# A nanobody against a carboxymuconolactone decarboxylase-like protein

The target is a bacterial protein containing a carboxymuconolactone decarboxylase-like domain. Its site combines several helices with a loop near the C-terminus of the sequence shown. The binder is a 121-residue nanobody with three binding loops, CDR1 to CDR3. All structures and outcomes are computational predictions rather than laboratory measurements.

Target sequence: MAAERLNINEIDPQAFQPMYAMEKYIHGGTLGEDLLALVKIRASQINGCAYCLDMHGREAREAGVDNRRLDVLAGWREATALFSPRELAALALTEAVTMISAGGVPDDVWNDAAAQFPGTEMPLLLMAISAINVWNRLAVTTHQTLPNMPAAV

Starting binder: EVQLVESGGRLVRTGGSLRLSCAASGFDIFLARMGWFRQAPGKEREVVAAIRARLGTTWHADFVKGRFTISRDNAKNTVYLQMNSLKPEDTAVYYCAAELYGRPYGDFHYWGQGTQVTVSS

Computed backbone of the complex, before any changes:
């Protein structure tokens, strides 16, 4: 296991405060915990963030996302019958925003998301995708450690 | 600065009831997993109950199941432990603890000072 390069919270406990404000906004909104978990997991799969996958997998199960949907999430484009149109639009937007340097966000991806997430929901979704990408970058860059602990709480 | 302040510990008779409170400041419990732990003299600290404040989902250790209930009030930034049917073996210092985002699951890294619960025969 690669050694952790930097424990940000230990060195500067204030560093995560802006991120906690973003999380408060995101999770205080109307998107639903199950949808947010799918978004966070999909971004974390693309970015290879094991720490974030461990955390958000547990959160998804707590929010009622069944294991079959989680098992196939990385291949969601081949399993569209398992996801609602709203979830499909969110997943497509998540991929496009996460890989934004590869070609931006195509108009069809945007239009589908805009149809499913009207009004204040689109800012919530964009901020959720952005925030998980920040967490992914911080965790992967620093080799943030997964705990070696028994499942209990 | 993160602070957790427990209150409500006291002497009670076997079979009695007691409610502990943990007031949190310096962070929003909405973003945290909160836990109650206890430590009896000469024993290791053990987890009693935990709650994901955002979702309201709870976990209770088998030795307290049916007797103790963890709960929270997000508006007051406070976590509670309702303790019923108390036994002498529940005598311990009870600690509130918090696990914030950015640390592994189950790695509680903020702790209160503790509150003493004593259950007499």
């Amino acid at each position: 296991m690669a050694a952790e390069r930097l424990n940000i919270n230990e060195i500067d406990p204030q560093a995560f405060q802006p991120m906690y404000a973003m999380e408060k906004y995101i999770h205080g909104g109307t998107l639903g915990e199950d949808l947010l978990a799918l978004v966070k997991i999909r971004a974390s799969q693309i970015n290879g963030c094991a720490y974030c996958l461990d955390m958000h997998g547990r959160e998804a199960r707590e929010a009622g996302v069944d294991n079959r949907r989680l098992d196939v999430l990385a291949g969601w484009r081949e399993a569209t019958a398992l996801f609602s149109p709203r979830e499909l639009a969110a997943l497509a937007l998540t991929e496009a925003v996460t890989m934004i340097s590869a070609g931006g966000v195509p108009d069809d991806v945007w239009n589908d998301a805009a149809a499913q997430f009207p009004g204040t929901e689109m800012p919530l979704l964009l901020m959720a995708i952005s925030a998980i990408n920040v967490w992914n970058r911080l965790a992967v860059t620093t080799h943030q450690t997964l705990p070696n602990m028994p499942a209990a709480v | 600065e993160v602070q957790l302040v427990e209150s409500g510990g006291r002497l009670v008779r076997t079979g009695g009831s007691l409610r502990l409170s943990c007031a949190a400041s310096g962070f929003d419990i909405f973003l945290a997993r909160m836990g109650w732990f206890r430590q009896a003299p000469g024993k290791e600290r053990e987890v009693v109950a935990a709650i994901r404040a955002r979702l309201g989902t709870t976990w209770h250790a088998d030795f307290v199941k049916g007797r103790f209930t963890i709960s929270r009030d997000n508006a007051k930034n406070t976590v509670y432990l309702q303790m019923n049917s108390l036994k002498p073996e529940d005598t311990a210092v009870y600690y509130c603890a918090a696990e914030l985002y950015g640390r592994p699951y189950g790695d509680f890294h903020y702790w209160g000072q503790g509150t003493q619960v004593t259950v007499s025969s």

Numbering is sequential along each chain and follows no antibody scheme. Initially, CDR1 lies against target Tyr20 to His27, CDR2 faces target Glu33, Glu59 and Glu62, and CDR3 reaches target Tyr51, Met55, His56 and Trp135. Each step mutates the running best, beginning with the starting binder.

## CDR2 arginines and surrounding loops

Step 1 mutates arginine 54 to isoleucine and glycine 106 to tryptophan, and predicted binding suffers. In CDR2, Arg54 hydrogen-bonds to target His27 and forms salt bridges with target Glu33 and Glu59, which isoleucine cannot do. Gly106 in CDR3 only grazes target Met149. The variant cannot be placed reliably, so lost charge pairing and added bulk both remain possible causes.

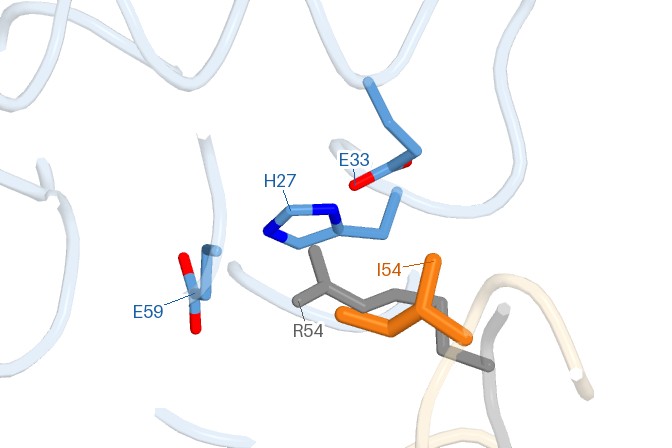
Arginine 54 to isoleucine, with the old side chain gray, the new one orange, and target His27, Glu33 and Glu59 blue. Dashes in these pictures mark polar contacts in a single prediction; only those that persist from model to model count as bonds in the text.

The step 2 variant, with arginine 33 to serine and arginine 52 to phenylalanine, loses predicted affinity. Arg33 in CDR1 has only marginal contact with target Val153, whereas Arg52 in CDR2 pairs with target Glu59 and Glu62. Removing a positive charge from this acidic patch is a plausible cost, although no dependable pose is available to confirm it. The starting binder is retained.

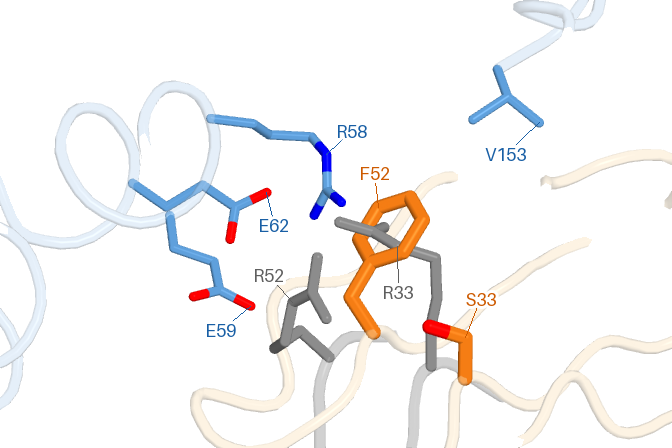
Arginine 52 to phenylalanine and arginine 33 to serine, with target Arg58, Glu59, Glu62 and Val153.

## CDR3 and the central helices

With glutamate 99 to phenylalanine in step 3, modelled affinity is higher than that of the running best. This CDR3 glutamate has no stable partner on the target, while the new ring rests against target Met55, a suitable nonpolar neighbor. Binder Arg52, Tyr105 and Asp107 also gain packing against target Glu59, Gln144 and Asn148, respectively. The mutation is carried forward.

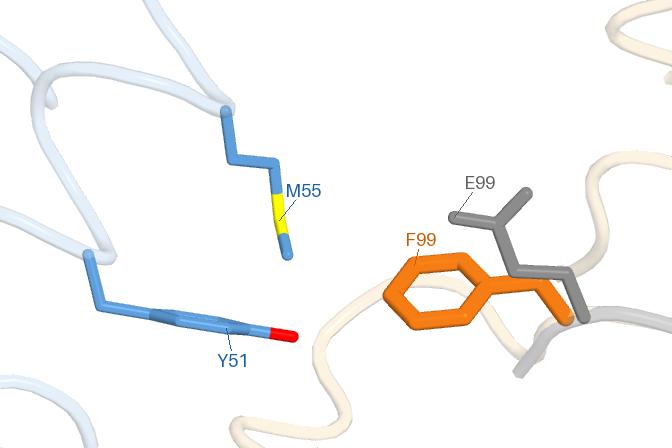
Glutamate 99 to phenylalanine, with target Tyr51 and Met55.

When step 4 introduces arginine 33 to threonine, glycine 102 to methionine and arginine 103 to tryptophan, the prediction is improved binding. In CDR3, Gly102 only brushes the target, but Met102 fits against target Tyr51, Cys52, Met55 and Trp135. Binder Trp103 keeps the contacts with target Asn9 and Tyr51, loses Phe16 and adds a backbone hydrogen bond to Gln144. Binder Thr33 gives up the salt bridge that arginine now makes with target Glu62. Filling a hydrophobic space may outweigh that loss, but no mutation is tested alone. All three are kept.

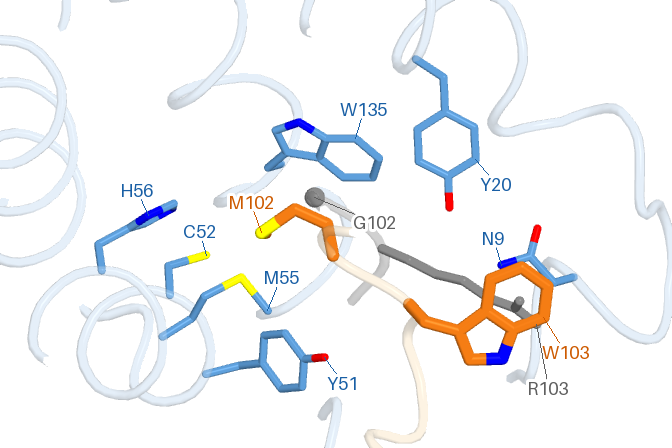
Arginine 103 to tryptophan and glycine 102 to methionine, with target Asn9, Tyr51, Cys52, Met55 and Trp135.

## Flanking contacts and CDR1

For threonine 57 to phenylalanine, proline 104 to alanine and glycine 106 to arginine in step 5, computed binding weakens. In CDR2, Phe57 still touches target Glu62 but lacks the hydroxyl to hydrogen-bond with it. In CDR3, Ala104 loses most of proline's packing against target Asn9 and Phe16. Binder Arg106 adds a salt bridge to target Glu4 and a hydrogen bond to Thr145, which apparently do not compensate. The set is discarded.

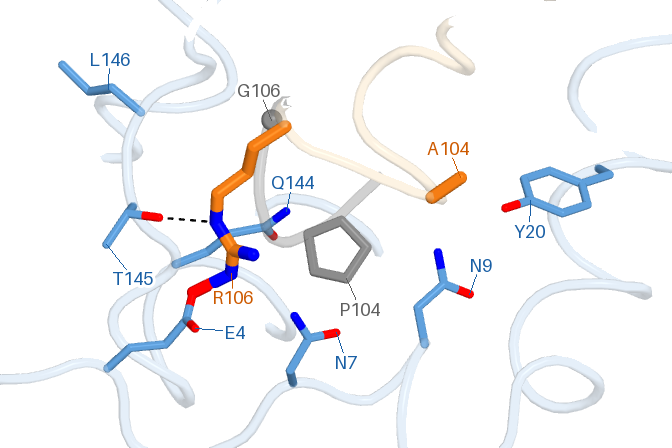
Glycine 106 to arginine and proline 104 to alanine, with target Glu4, Asn7, Asn9 and Thr145.

The step 6 variant, combining aspartate 28 to phenylalanine, leucine 31 to tryptophan and arginine 52 to asparagine, loses a great deal of predicted affinity and is dropped. In the running best, Asp28 of CDR1 pairs with target Lys24, and neighboring Leu31 lies against target Tyr20 and Glu23. Binder Arg52 again bridges to target Glu59 and Glu62. The mutations remove complementary charges from both loops and add bulk, but without a trustworthy pose the cause stays uncertain.

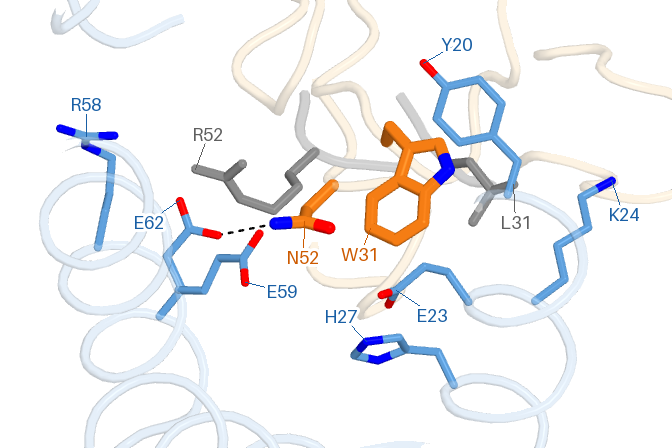
Arginine 52 to asparagine and leucine 31 to tryptophan, with target Tyr20, Glu23, Glu59 and Glu62.

With phenylalanine 30 to tryptophan in step 7, expected affinity is lower than that of the running best. The larger CDR1 ring extends its contact from target His27 to Glu23 and Lys24, while binder Arg54 loses packing against target Glu33. The indole may disturb the neighboring loop, though the contacts do not clearly explain the result. Binder Phe30 stays.

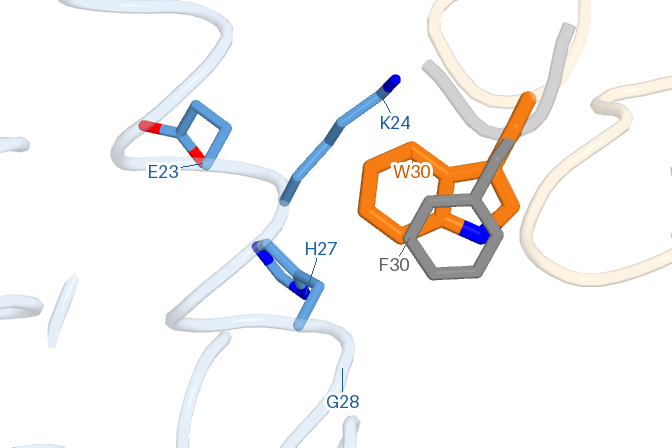
Phenylalanine 30 to tryptophan, with target Glu23, Lys24, His27 and Gly28.

## CDR3 positions 99 to 101

If phenylalanine 99 to leucine and tyrosine 101 to phenylalanine are introduced, as in step 8, the prediction is impaired binding. Binder Leu99 no longer reaches target Met149, the current partner of the aromatic ring. Binder Phe101 remains well packed and keeps its backbone hydrogen bond to target Tyr20, but loses the hydroxyl's bonds to target Glu23 and Lys40. Either loss could matter, and neither mutation is kept.

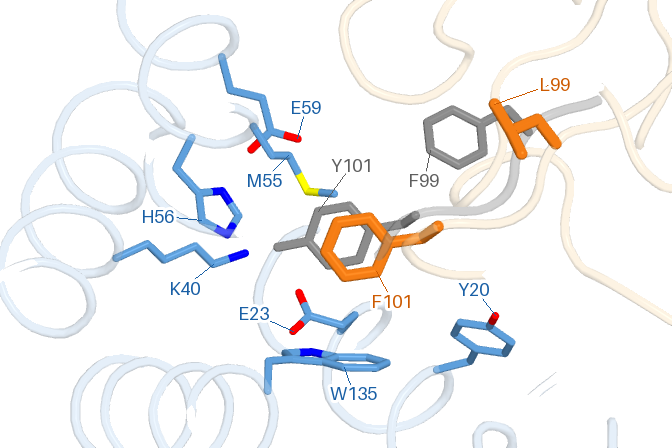
Tyrosine 101 to phenylalanine and phenylalanine 99 to leucine, with target Tyr20, Glu23, Lys40, Met55 and His56.

For leucine 100 to lysine and tyrosine 101 to glycine in step 9, predicted binding suffers severely. Binder Lys100 only skims target Tyr20, against which leucine packs. Binder Gly101 gives up tyrosine's hydrogen bonds and its packing against target Glu23, Met55 and His56. The nanobody shifts and loses contacts at its positions 57 and 99, suggesting that the mutated pair helps anchor it. The running best is unchanged.

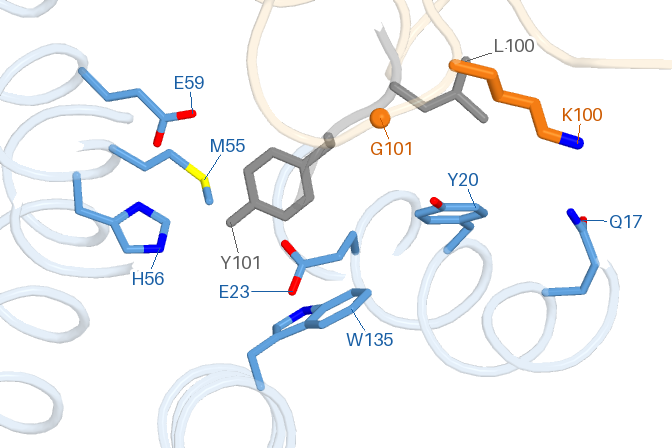
Tyrosine 101 to glycine and leucine 100 to lysine, with target Gln17, Tyr20, Glu23, Met55 and His56.

## The acidic patch and the target's terminal loops

The threonine 57 to lysine variant of step 10 loses much of its modelled affinity and is set aside. Although lysine might seem suited to target Glu62, it only rests against that residue, with no salt bridge replacing threonine's hydrogen bond. Binder Arg52 and Leu55 also lose packing against target Glu59. A short hydroxyl side chain probably fits this geometry better than a long charged one.

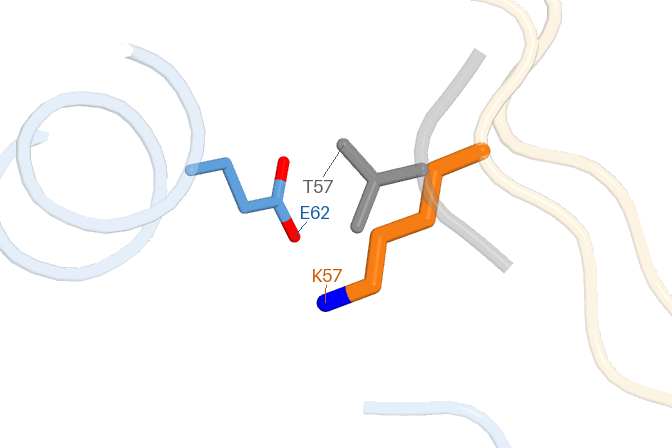
Threonine 57 to lysine, with target Glu62.

With tryptophan 59 to leucine in step 11, computed affinity falls below that of the running best. This CDR2 tryptophan lies against target Ala152, whereas leucine finds no lasting contact, and binder Phe99 also loses target Met149. The broad ring may help hold the target's C-terminal loop in place, and it is retained.

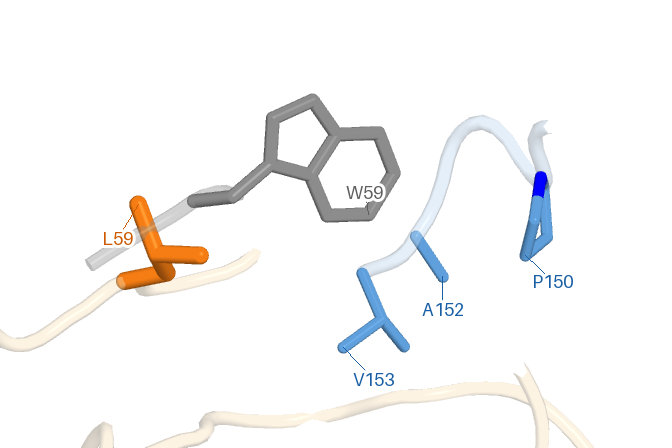
Tryptophan 59 to leucine, with target Pro150, Ala152 and Val153.

When step 12 introduces phenylalanine 99 to glycine and tryptophan 103 to arginine, the prediction is strongly impaired binding. Binder Gly99 loses target Met149. The restored binder Arg103 gains a hydrogen bond to target Asn9 but lacks the backbone bond to Gln144. The pose moves, and binder Gly106 loses its backbone pairing with target Asn148. Removing both rings plausibly loosens CDR3, in keeping with the benefit of Phe99 in step 3. Neither mutation is adopted.

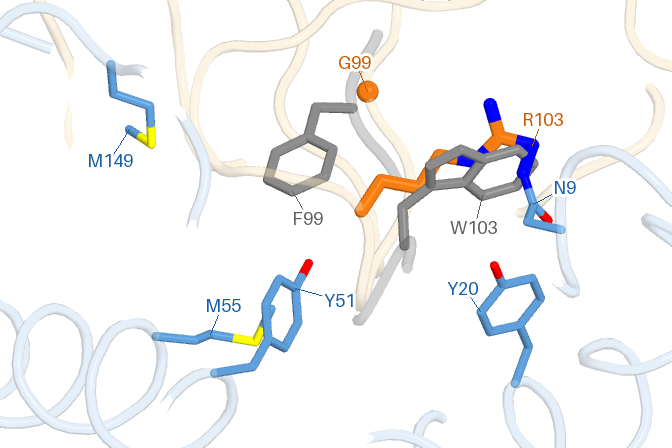
Tryptophan 103 to arginine and phenylalanine 99 to glycine, with target Asn9, Tyr51, Met55 and Met149.

For threonine 57 to serine and tyrosine 105 to glycine in step 13, predicted binding improves. Binder Ser57 preserves the hydrogen bond and packing with target Glu62. In CDR3, Gly105 trades tyrosine's contacts with target Glu4, Leu6 and Asn7 for a backbone hydrogen bond to Glu4. Binder Asp107 gains a hydrogen bond to target Asn148, and binder Arg52 no longer sits near the like-charged target Arg58. Glycine may let the loop settle more favorably, but its effect cannot be separated from serine's. Both are carried forward.

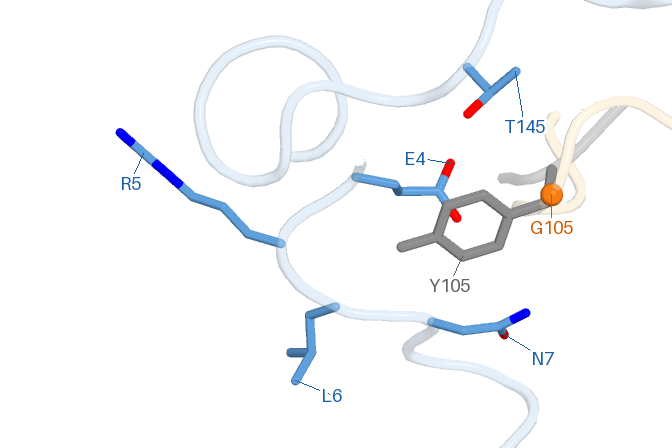
Tyrosine 105 to glycine, with target Glu4, Arg5, Leu6, Asn7 and Thr145.

## Contacts around target His56 and Glu59

The arginine 52 to lysine variant of step 14 loses predicted affinity sharply and is not kept. Lysine retains the positive charge, yet it lies against target Glu62 and Val153 without arginine's salt bridges to Glu59 and Glu62. Binder Tyr101 also loses a hydrogen bond to target His56. Spanning these glutamates probably requires the reach and broad guanidinium group of arginine.

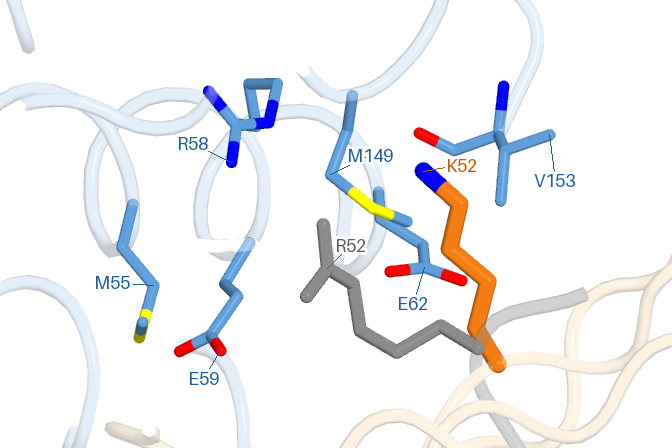
Arginine 52 to lysine, with target Arg58, Glu59, Glu62 and Val153.

With tyrosine 101 to leucine and glycine 105 to leucine in step 15, expected affinity is far lower than that of the running best. Binder Leu101 contacts only target Met55, whereas tyrosine packs against target Glu23, His56 and Trp135 and hydrogen-bonds to Tyr20, Lys40 and His56. Binder Leu105 loses the backbone bond to target Glu4 and scarcely meets Asn7. Hydrophobicity alone seems a poor substitute for these interactions, and both mutations are discarded.

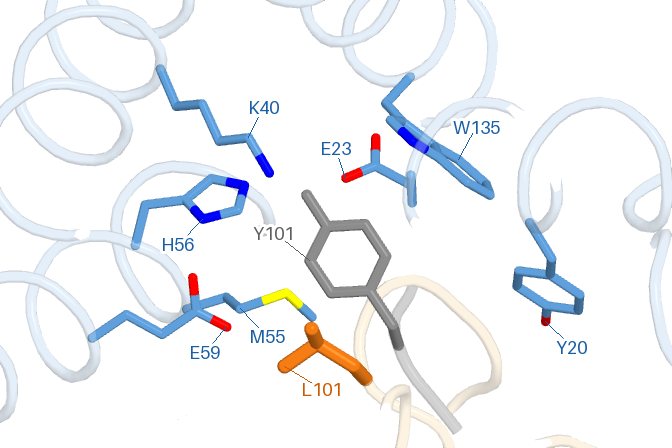
Tyrosine 101 to leucine, with target Tyr20, Glu23, Lys40, Met55, His56 and Trp135.

## The interface as a whole

The best design is that of step 13, predicted to bind far better than the starting binder. It carries arginine 33 to threonine, threonine 57 to serine, glutamate 99 to phenylalanine, glycine 102 to methionine, arginine 103 to tryptophan and tyrosine 105 to glycine.

Final binder: EVQLVESGGRLVRTGGSLRLSCAASGFDIFLATMGWFRQAPGKEREVVAAIRARLGSTWHADFVKGRFTISRDNAKNTVYLQMNSLKPEDTAVYYCAAFLYMWPGGDFHYWGQGTQVTVSS

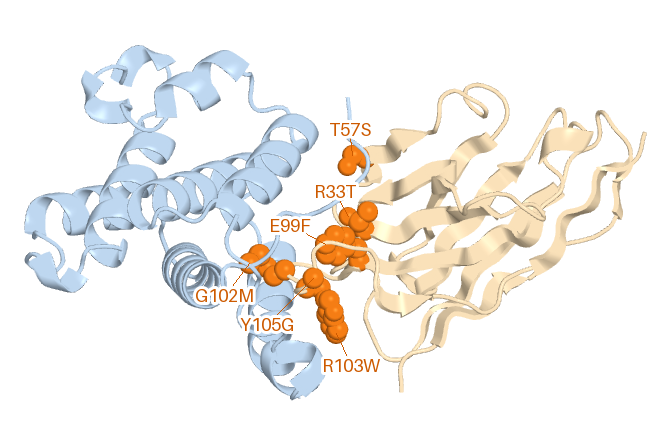
The final complex, with the target pale blue, the binder pale orange and the side chains that differ from the start as orange spheres.

In CDR3, the predictions favor an aromatic ring at position 99, which ends up against target Pro147 and Met149. Combined mutations also support Tyr101 for both packing and hydrogen bonding, Met102 for the surface around target Tyr51 and Trp135, and Leu100, Trp103, Pro104 and a small Gly105 alongside them.

Opposite the target's glutamates, they favor arginine specifically at binder position 52, probably arginine at 54, and a short hydroxyl side chain at 57. At the edges, they favor binder Trp59 against the target's C-terminal loop and binder Phe30 against target His27. They argue against lysine at binder positions 52 or 57, tryptophan at 30, and removing the rings at 59, 99 or 101. Neither a complementary charge nor a wider contact is enough by itself to improve predicted binding at this site.